Interviewer: How does a small helical protein cover a surface that mixes greasy side chains, exposed backbone and charged loops? That is the problem posed by our target, a BMP family ABC transporter substrate-binding protein from Micromonosporaceae.

The target sequence is: MDKRLQGSAATGRDAGRRLPGRPSWWLGGAAAVLVAAGLATWALWPGDERPDPRSRVYTEASACLLTPAQGTTDASAAPVWAGMQQASTETRGKVSFLEVDGAQTAQNASTFLATLVNGGCDVVLAAGEAPNGAVLQGAGQFPQAKFIAVTTVDDGKSLANVVRVTDSDPARVTSRVHDLVAEVLSAKGD

The starting binder, 66 residues forming two helices joined by a loop, is: DNKKIKKKIVKILKKIFNKIIFLIFKKIFYNYDDDDEDMKYINKKLKAIVKIQKAFEKFLKKFLKD

A model of the two together, with the target as the first chain:
Amino acid sequence: MDKRLQGSAATGRDAGRRLPGRPSWWLGGAAAVLVAAGLATWALWPGDERPDPRSRVYTEASACLLTPAQGTTDASAAPVWAGMQQASTETRGKVSFLEVDGAQTAQNASTFLATLVNGGCDVVLAAGEAPNGAVLQGAGQFPQAKFIAVTTVDDGKSLANVVRVTDSDPARVTSRVHDLVAEVLSAKGD
Amino acid sequence: DNKKIKKKIVKILKKIFNKIIFLIFKKIFYNYDDDDEDMKYINKKLKAIVKIQKAFEKFLKKFLKD
């Protein structure tokens, strides 16, 4: 019998069944703590391949490009990236890019877009079908964010936080992106 | 009642997660140059963050359903 000590453990409602996965606000809190610890450890942990220390001084302003899987070598992304690099050189604002990995759909790209917005990019540019689909579908969810959609498709919709670059000529794309991004980076940089 | 509390918890968890993402991005983005080698490293880190964000969103959806 020592069942007095076990009795609460063995019977009907089964303590194990009530506890694991049942509920609660403390399970949500524990999950949040684990995610936060994992991210902090990963972010602070030296990478397996760390580049040399930074040699340029940048302002706090940033522009980020969402690209298809080929990154900045993608035909739609290359002229956009070139314009962003020109704006970075001129303003000392930081530029970067993120490739959409996996399925090249607006739905998949939307998570990548959200990552850039939540990361604090002052403007997010999109090149290619999936990235532009993500911007056009998702810009309303981020009314405080600024987007530049580089696409020849014009669906007639106007979004207050989306500027469209609809040029088909790569050189004109580079020039427009340069001007737009330099304006944003200069305003935010100081 | 229980569902209302879960929705409030999800809202708070999203805010905390997004703040952590912001801090990590600032640390990673502004410590490296925009040359090709640094961009590959940064892009690798950003992709890892996207994976974590997808897992987090999946967890939140399950949490609300239960």

Designer: It has to bury nonpolar surface while giving polar groups partners to replace water. All structures and binding changes here are computed predictions, not laboratory measurements.

Interviewer: Each step edits the running best, initially the starting binder. What does L to Q at position 13 do?

Designer: The modelled interaction is essentially unchanged, so the edit is dropped. In the binder's first helix, L13 only grazes target G28, and glutamine merely brushes target G28, G29 and A32. Neither seems buried enough for its polarity to matter.

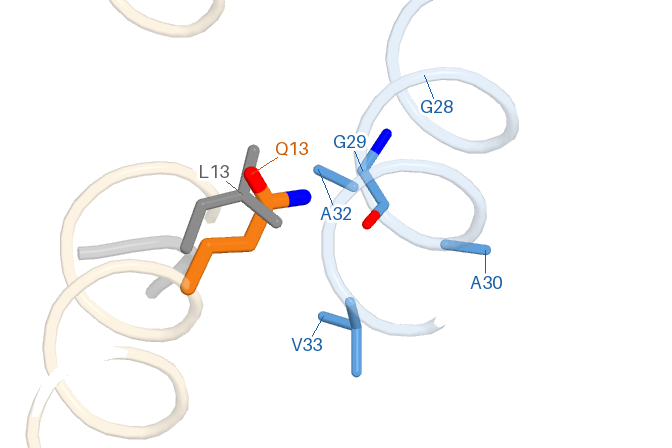
L to Q at position 13 near target G28, G29 and A32, with the old side chain gray, the new one orange and target residues blue. Each close-up shows one of several predicted models, with close polar atoms joined by dashes; some don't hold up in repeat predictions, and the text doesn't count them.

Interviewer: And F to S at position 25, on the same helix?

Designer: Predicted binding holds level, and F25 stays. The ring lies against target T115, L116 and G119, whereas the small serine reaches only G119. Binder F29 and N43 lose contacts too, so the contacts don't explain this tolerance.

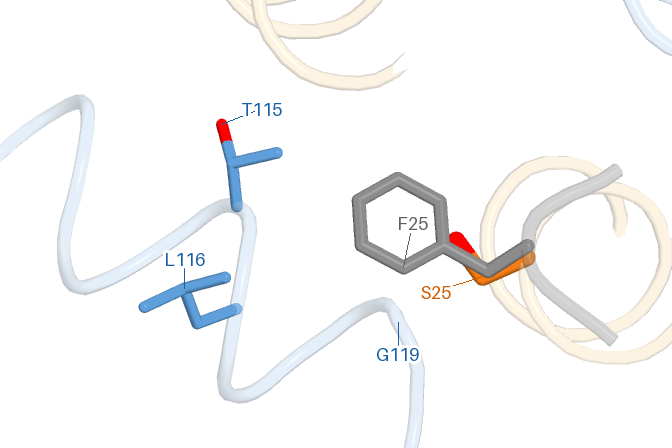
F to S at position 25, with target T115, L116 and G119.

Interviewer: What about I to N at position 9?

Designer: It is neither a better nor a poorer predicted binder, and isn't kept. Early in the first helix, I9 rests against target W25. The asparagine variant can't be placed reliably, so what replaces that nonpolar contact is unknown.

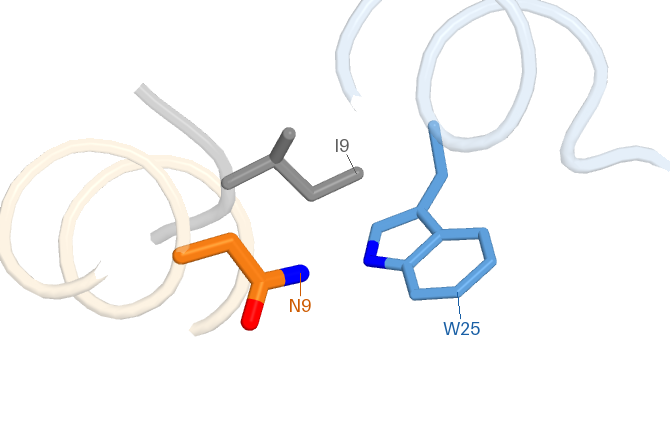
I to N at position 9, beside target W25.

Interviewer: In the second helix, how does E to S at position 57 fare?

Designer: Expected affinity barely moves, and E57 remains. Neither side chain holds a steady contact with the target here, which probably explains why the charge is dispensable.

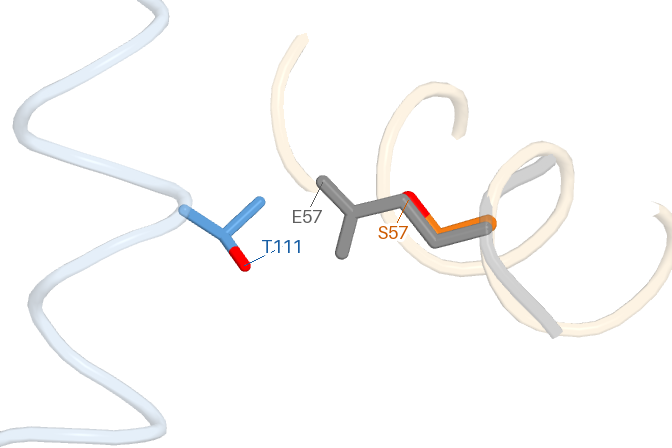
E to S at position 57, near target T111.

Interviewer: What happens with N to H at position 31 together with V to R at position 50?

Designer: The modelled interaction gets weaker, and both are discarded. Binder N31, in the loop, skims target R54, while V50, in the second helix, sits against target F112 and T115. A long, charged arginine may suit that patch badly, but the variant's placement is uncertain and either edit could be responsible.

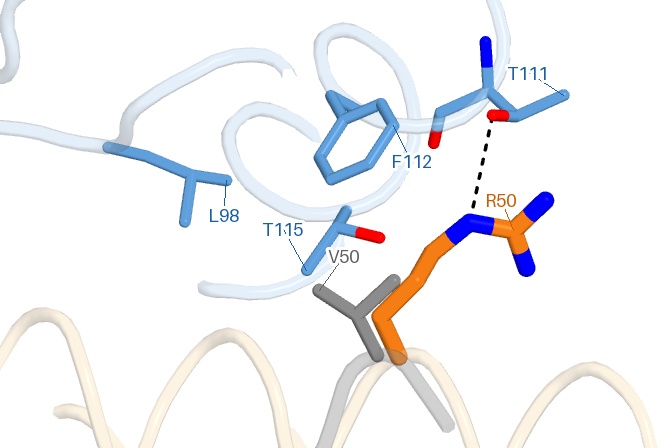
V to R at position 50, with target L98, T111, F112 and T115.

Interviewer: And M to L at position 39?

Designer: This is a far better predicted binder and becomes the running best. Near the start of the second helix, methionine touches target W81, S96 and F97; leucine keeps only W81. Elsewhere, binder I28 gains a backbone hydrogen bond to target R50, and binder F29 and N31 settle against target K94 and P53 respectively, although binder N43 loses contacts with target E99. Perhaps the shorter, branched leucine lets the neighbouring loop seat better.

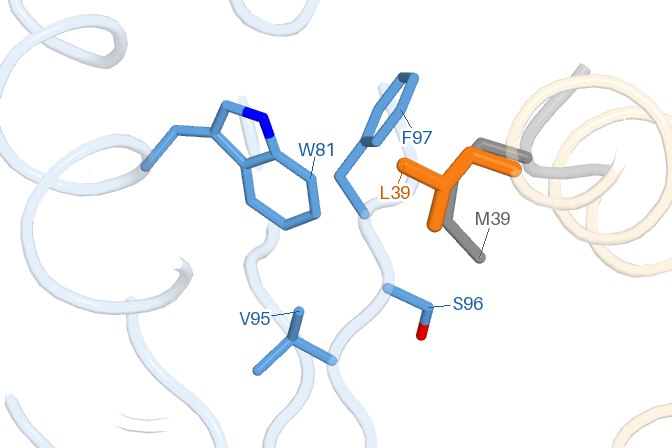
M to L at position 39, with target W81, S96 and F97.

Interviewer: What does F to S at position 59 do?

Designer: The modelled interface deteriorates sharply, so F59 stays. Late in the second helix, the ring only brushes target G28 and A32, and serine makes no lasting contact. That hardly explains so large a loss. The contacts just gained by binder I28, F29 and N31 also vanish, so the ring may help maintain the binder's shape or orientation.

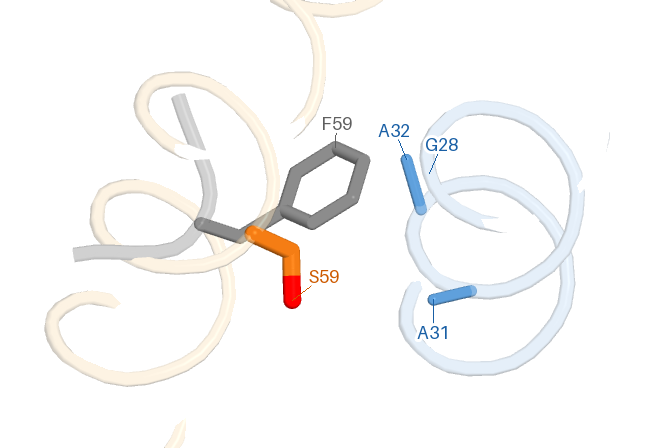
F to S at position 59, near target G28, A31 and A32.

Interviewer: How about I to W at position 24?

Designer: It is expected to enhance affinity, and is carried forward. From the first helix, isoleucine scarcely reaches target A43, whereas tryptophan lies against target T41. Binder D34 also exchanges a backbone hydrogen bond to target Y58 for one from its side chain. Firmer nonpolar contact with the target helix is a plausible reason for the gain.

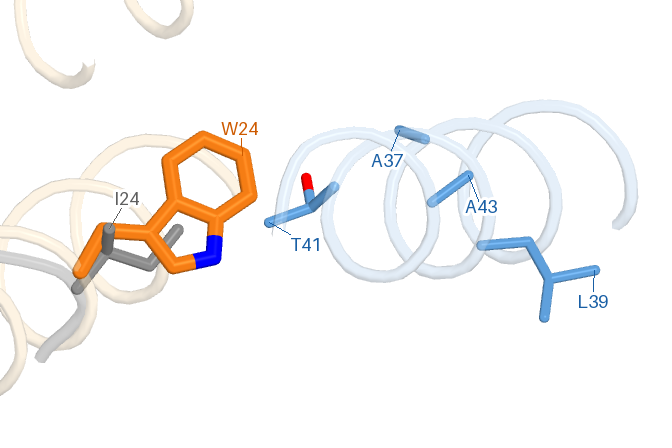
I to W at position 24, with target A37, L39, T41 and A43.

Interviewer: And N to F at position 43, in the second helix?

Designer: That gives a much poorer predicted binder, and is rejected. Asparagine lies against target F97 and hydrogen-bonds to its backbone and to target E99. The variant has no trustworthy pose, but phenylalanine cannot make those bonds, so it probably leaves the target strand's polar groups unpartnered while adding bulk.

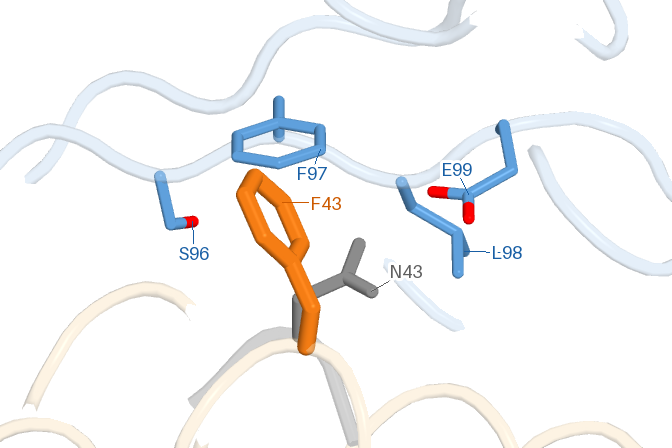
N to F at position 43, laid onto the earlier design's pose beside target F97, L98 and E99.

Interviewer: What about I to Y at position 21 with N to Y at position 43?

Designer: The modelled interaction gets much weaker, and neither is kept. Binder I21, in the first helix, rests on target N118, while binder N43 bonds to target F97 and E99. Neither tyrosine can be placed with confidence. The result fits a poor tolerance for rings at position 43, even with a hydroxyl, though position 21 may contribute.

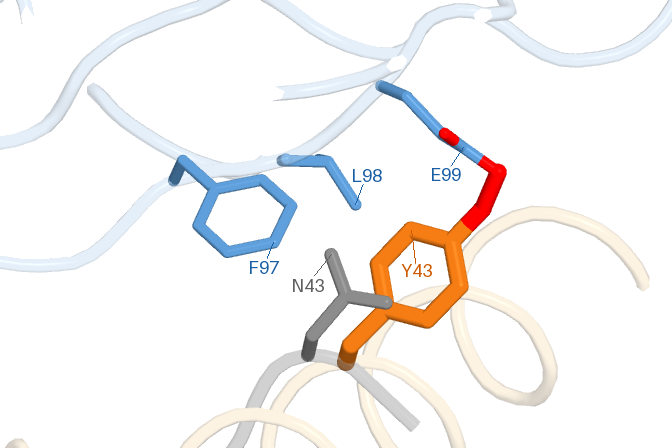
N to Y at position 43, with target F97, L98 and E99.

Interviewer: How does V to A at position 50 fare?

Designer: Predicted affinity is about the same, and valine stays. Alanine keeps the contact with target F112 but gives up T115, while binder L46 loses its hold on target L98. A small nonpolar side chain appears sufficient here.

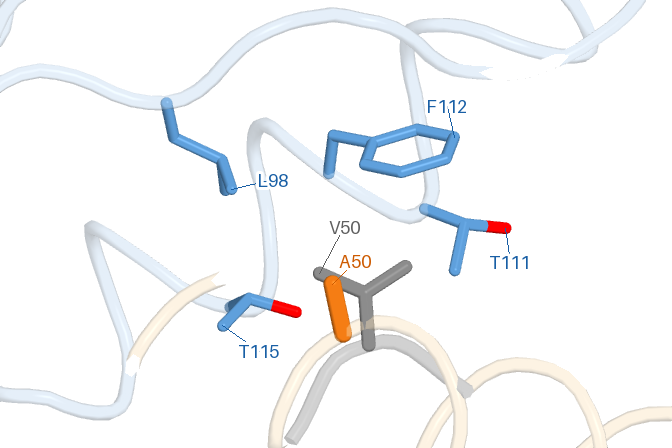
V to A at position 50, with target L98, F112 and T115.

Interviewer: What comes of K to Q at position 14 plus Y to D at position 30?

Designer: The modelled interface improves, and both join the running best. Position 14, in the first helix, has no steady target contact either way. In the loop, Y30 only grazes target K94, whereas D30 makes a backbone hydrogen bond to target R50. Binder D33 gains a hydrogen bond to the backbone of target R54, and binder W24 now meets target W42. Both edits make the binder less positive, which may suit the target's arginine-rich loop, but neither can be credited alone.

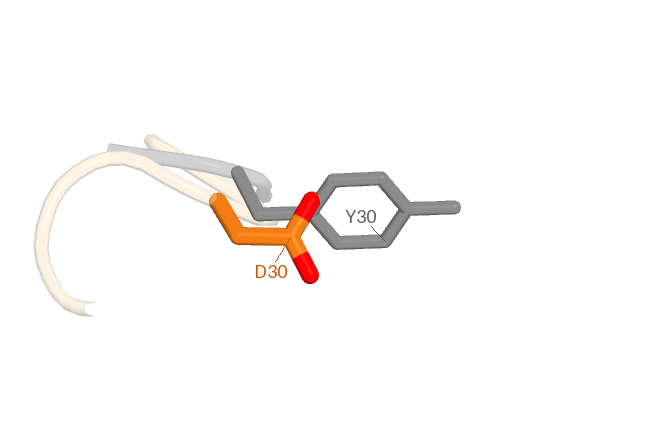
Y to D at position 30, with no target residue close enough to be drawn.

Interviewer: And W to L at position 24?

Designer: The modelled interaction is about as strong, so tryptophan remains. It lies against target G38 and W42, while leucine meets target L39 and W42. Reaching this helix with a nonpolar group seems to matter more than having an aromatic ring.

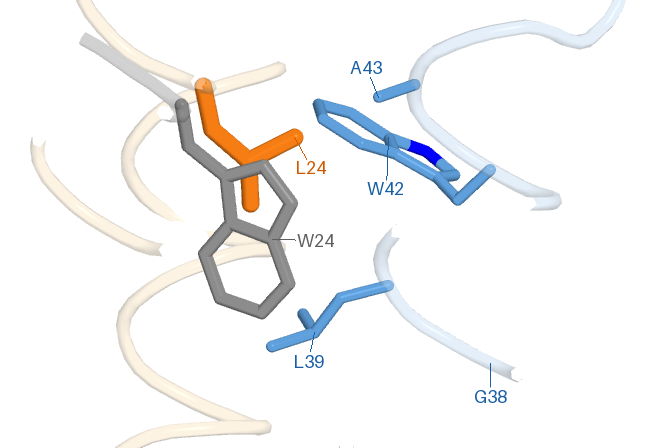
W to L at position 24, with target G38, L39 and W42.

Interviewer: What does A to K at position 48 do?

Designer: No real change in affinity is expected, and the edit is left out. In the second helix, alanine has no regular target partner, while the longer lysine reaches target L44. That extra contact apparently adds little, and binder E37 loses its contact with target P51.

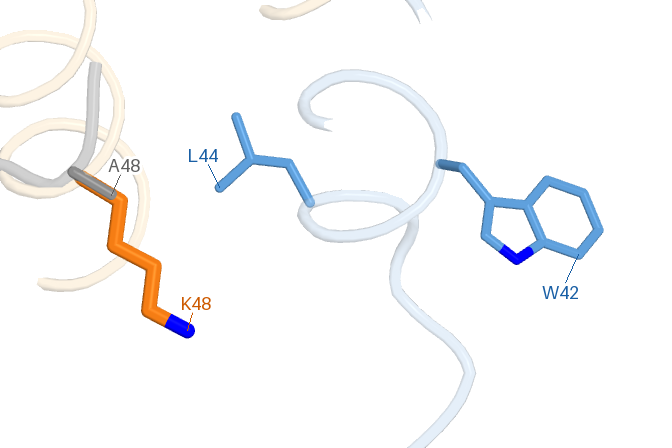
A to K at position 48, near target W42 and L44.

Interviewer: And W to L at position 24 combined with N to R at position 31?

Designer: The modelled interface holds steady, and neither is adopted. Leucine keeps target W42 while losing G38, and arginine rests on target P53 just as asparagine does. Those preserved contacts may explain the tolerance.

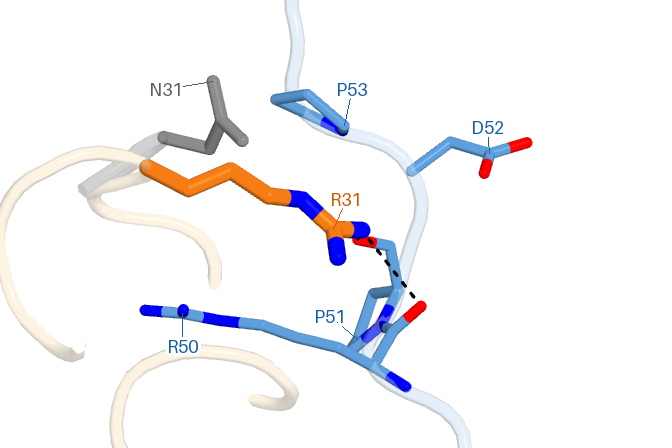
N to R at position 31, with target R50, P51, D52 and P53.

Interviewer: Which design comes out best overall?

Designer: The one carrying M to L at position 39, I to W at position 24, K to Q at position 14 and Y to D at position 30. It is a far better predicted binder than the start, with a confidently modelled interface.

Its sequence is: DNKKIKKKIVKILQKIFNKIIFLWFKKIFDNYDDDDEDLKYINKKLKAIVKIQKAFEKFLKKFLKD

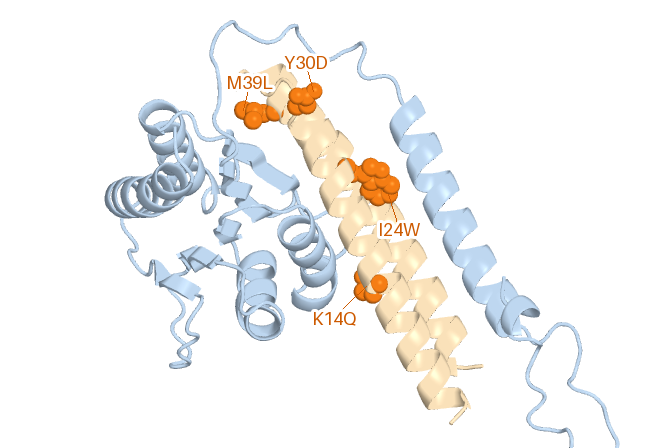
The whole final complex, with the target pale blue, the binder pale orange and side chains that differ from the start as orange spheres.

Interviewer: So what does this target want from a binder?

Designer: The predictions favor leucine over methionine at binder position 39, against target W81, and a nonpolar side chain at 24, tryptophan or leucine, that reaches target W42. At binder position 43 they favor a compact hydrogen-bonding residue, asparagine, facing target F97 and E99, and at 50 a small nonpolar one against target F112. They also favor an acidic binder loop: D33 and D34 form salt bridges with target R54 and R56, while binder F29 and Y32 lie along the target strand around K94. Those four positions are unedited, so that reading rests mainly on contacts.

The predictions argue against aromatic rings at binder position 43, against shrinking binder F59 to serine despite its light contact, and, less certainly, against arginine at 50, which appears only alongside histidine at 31.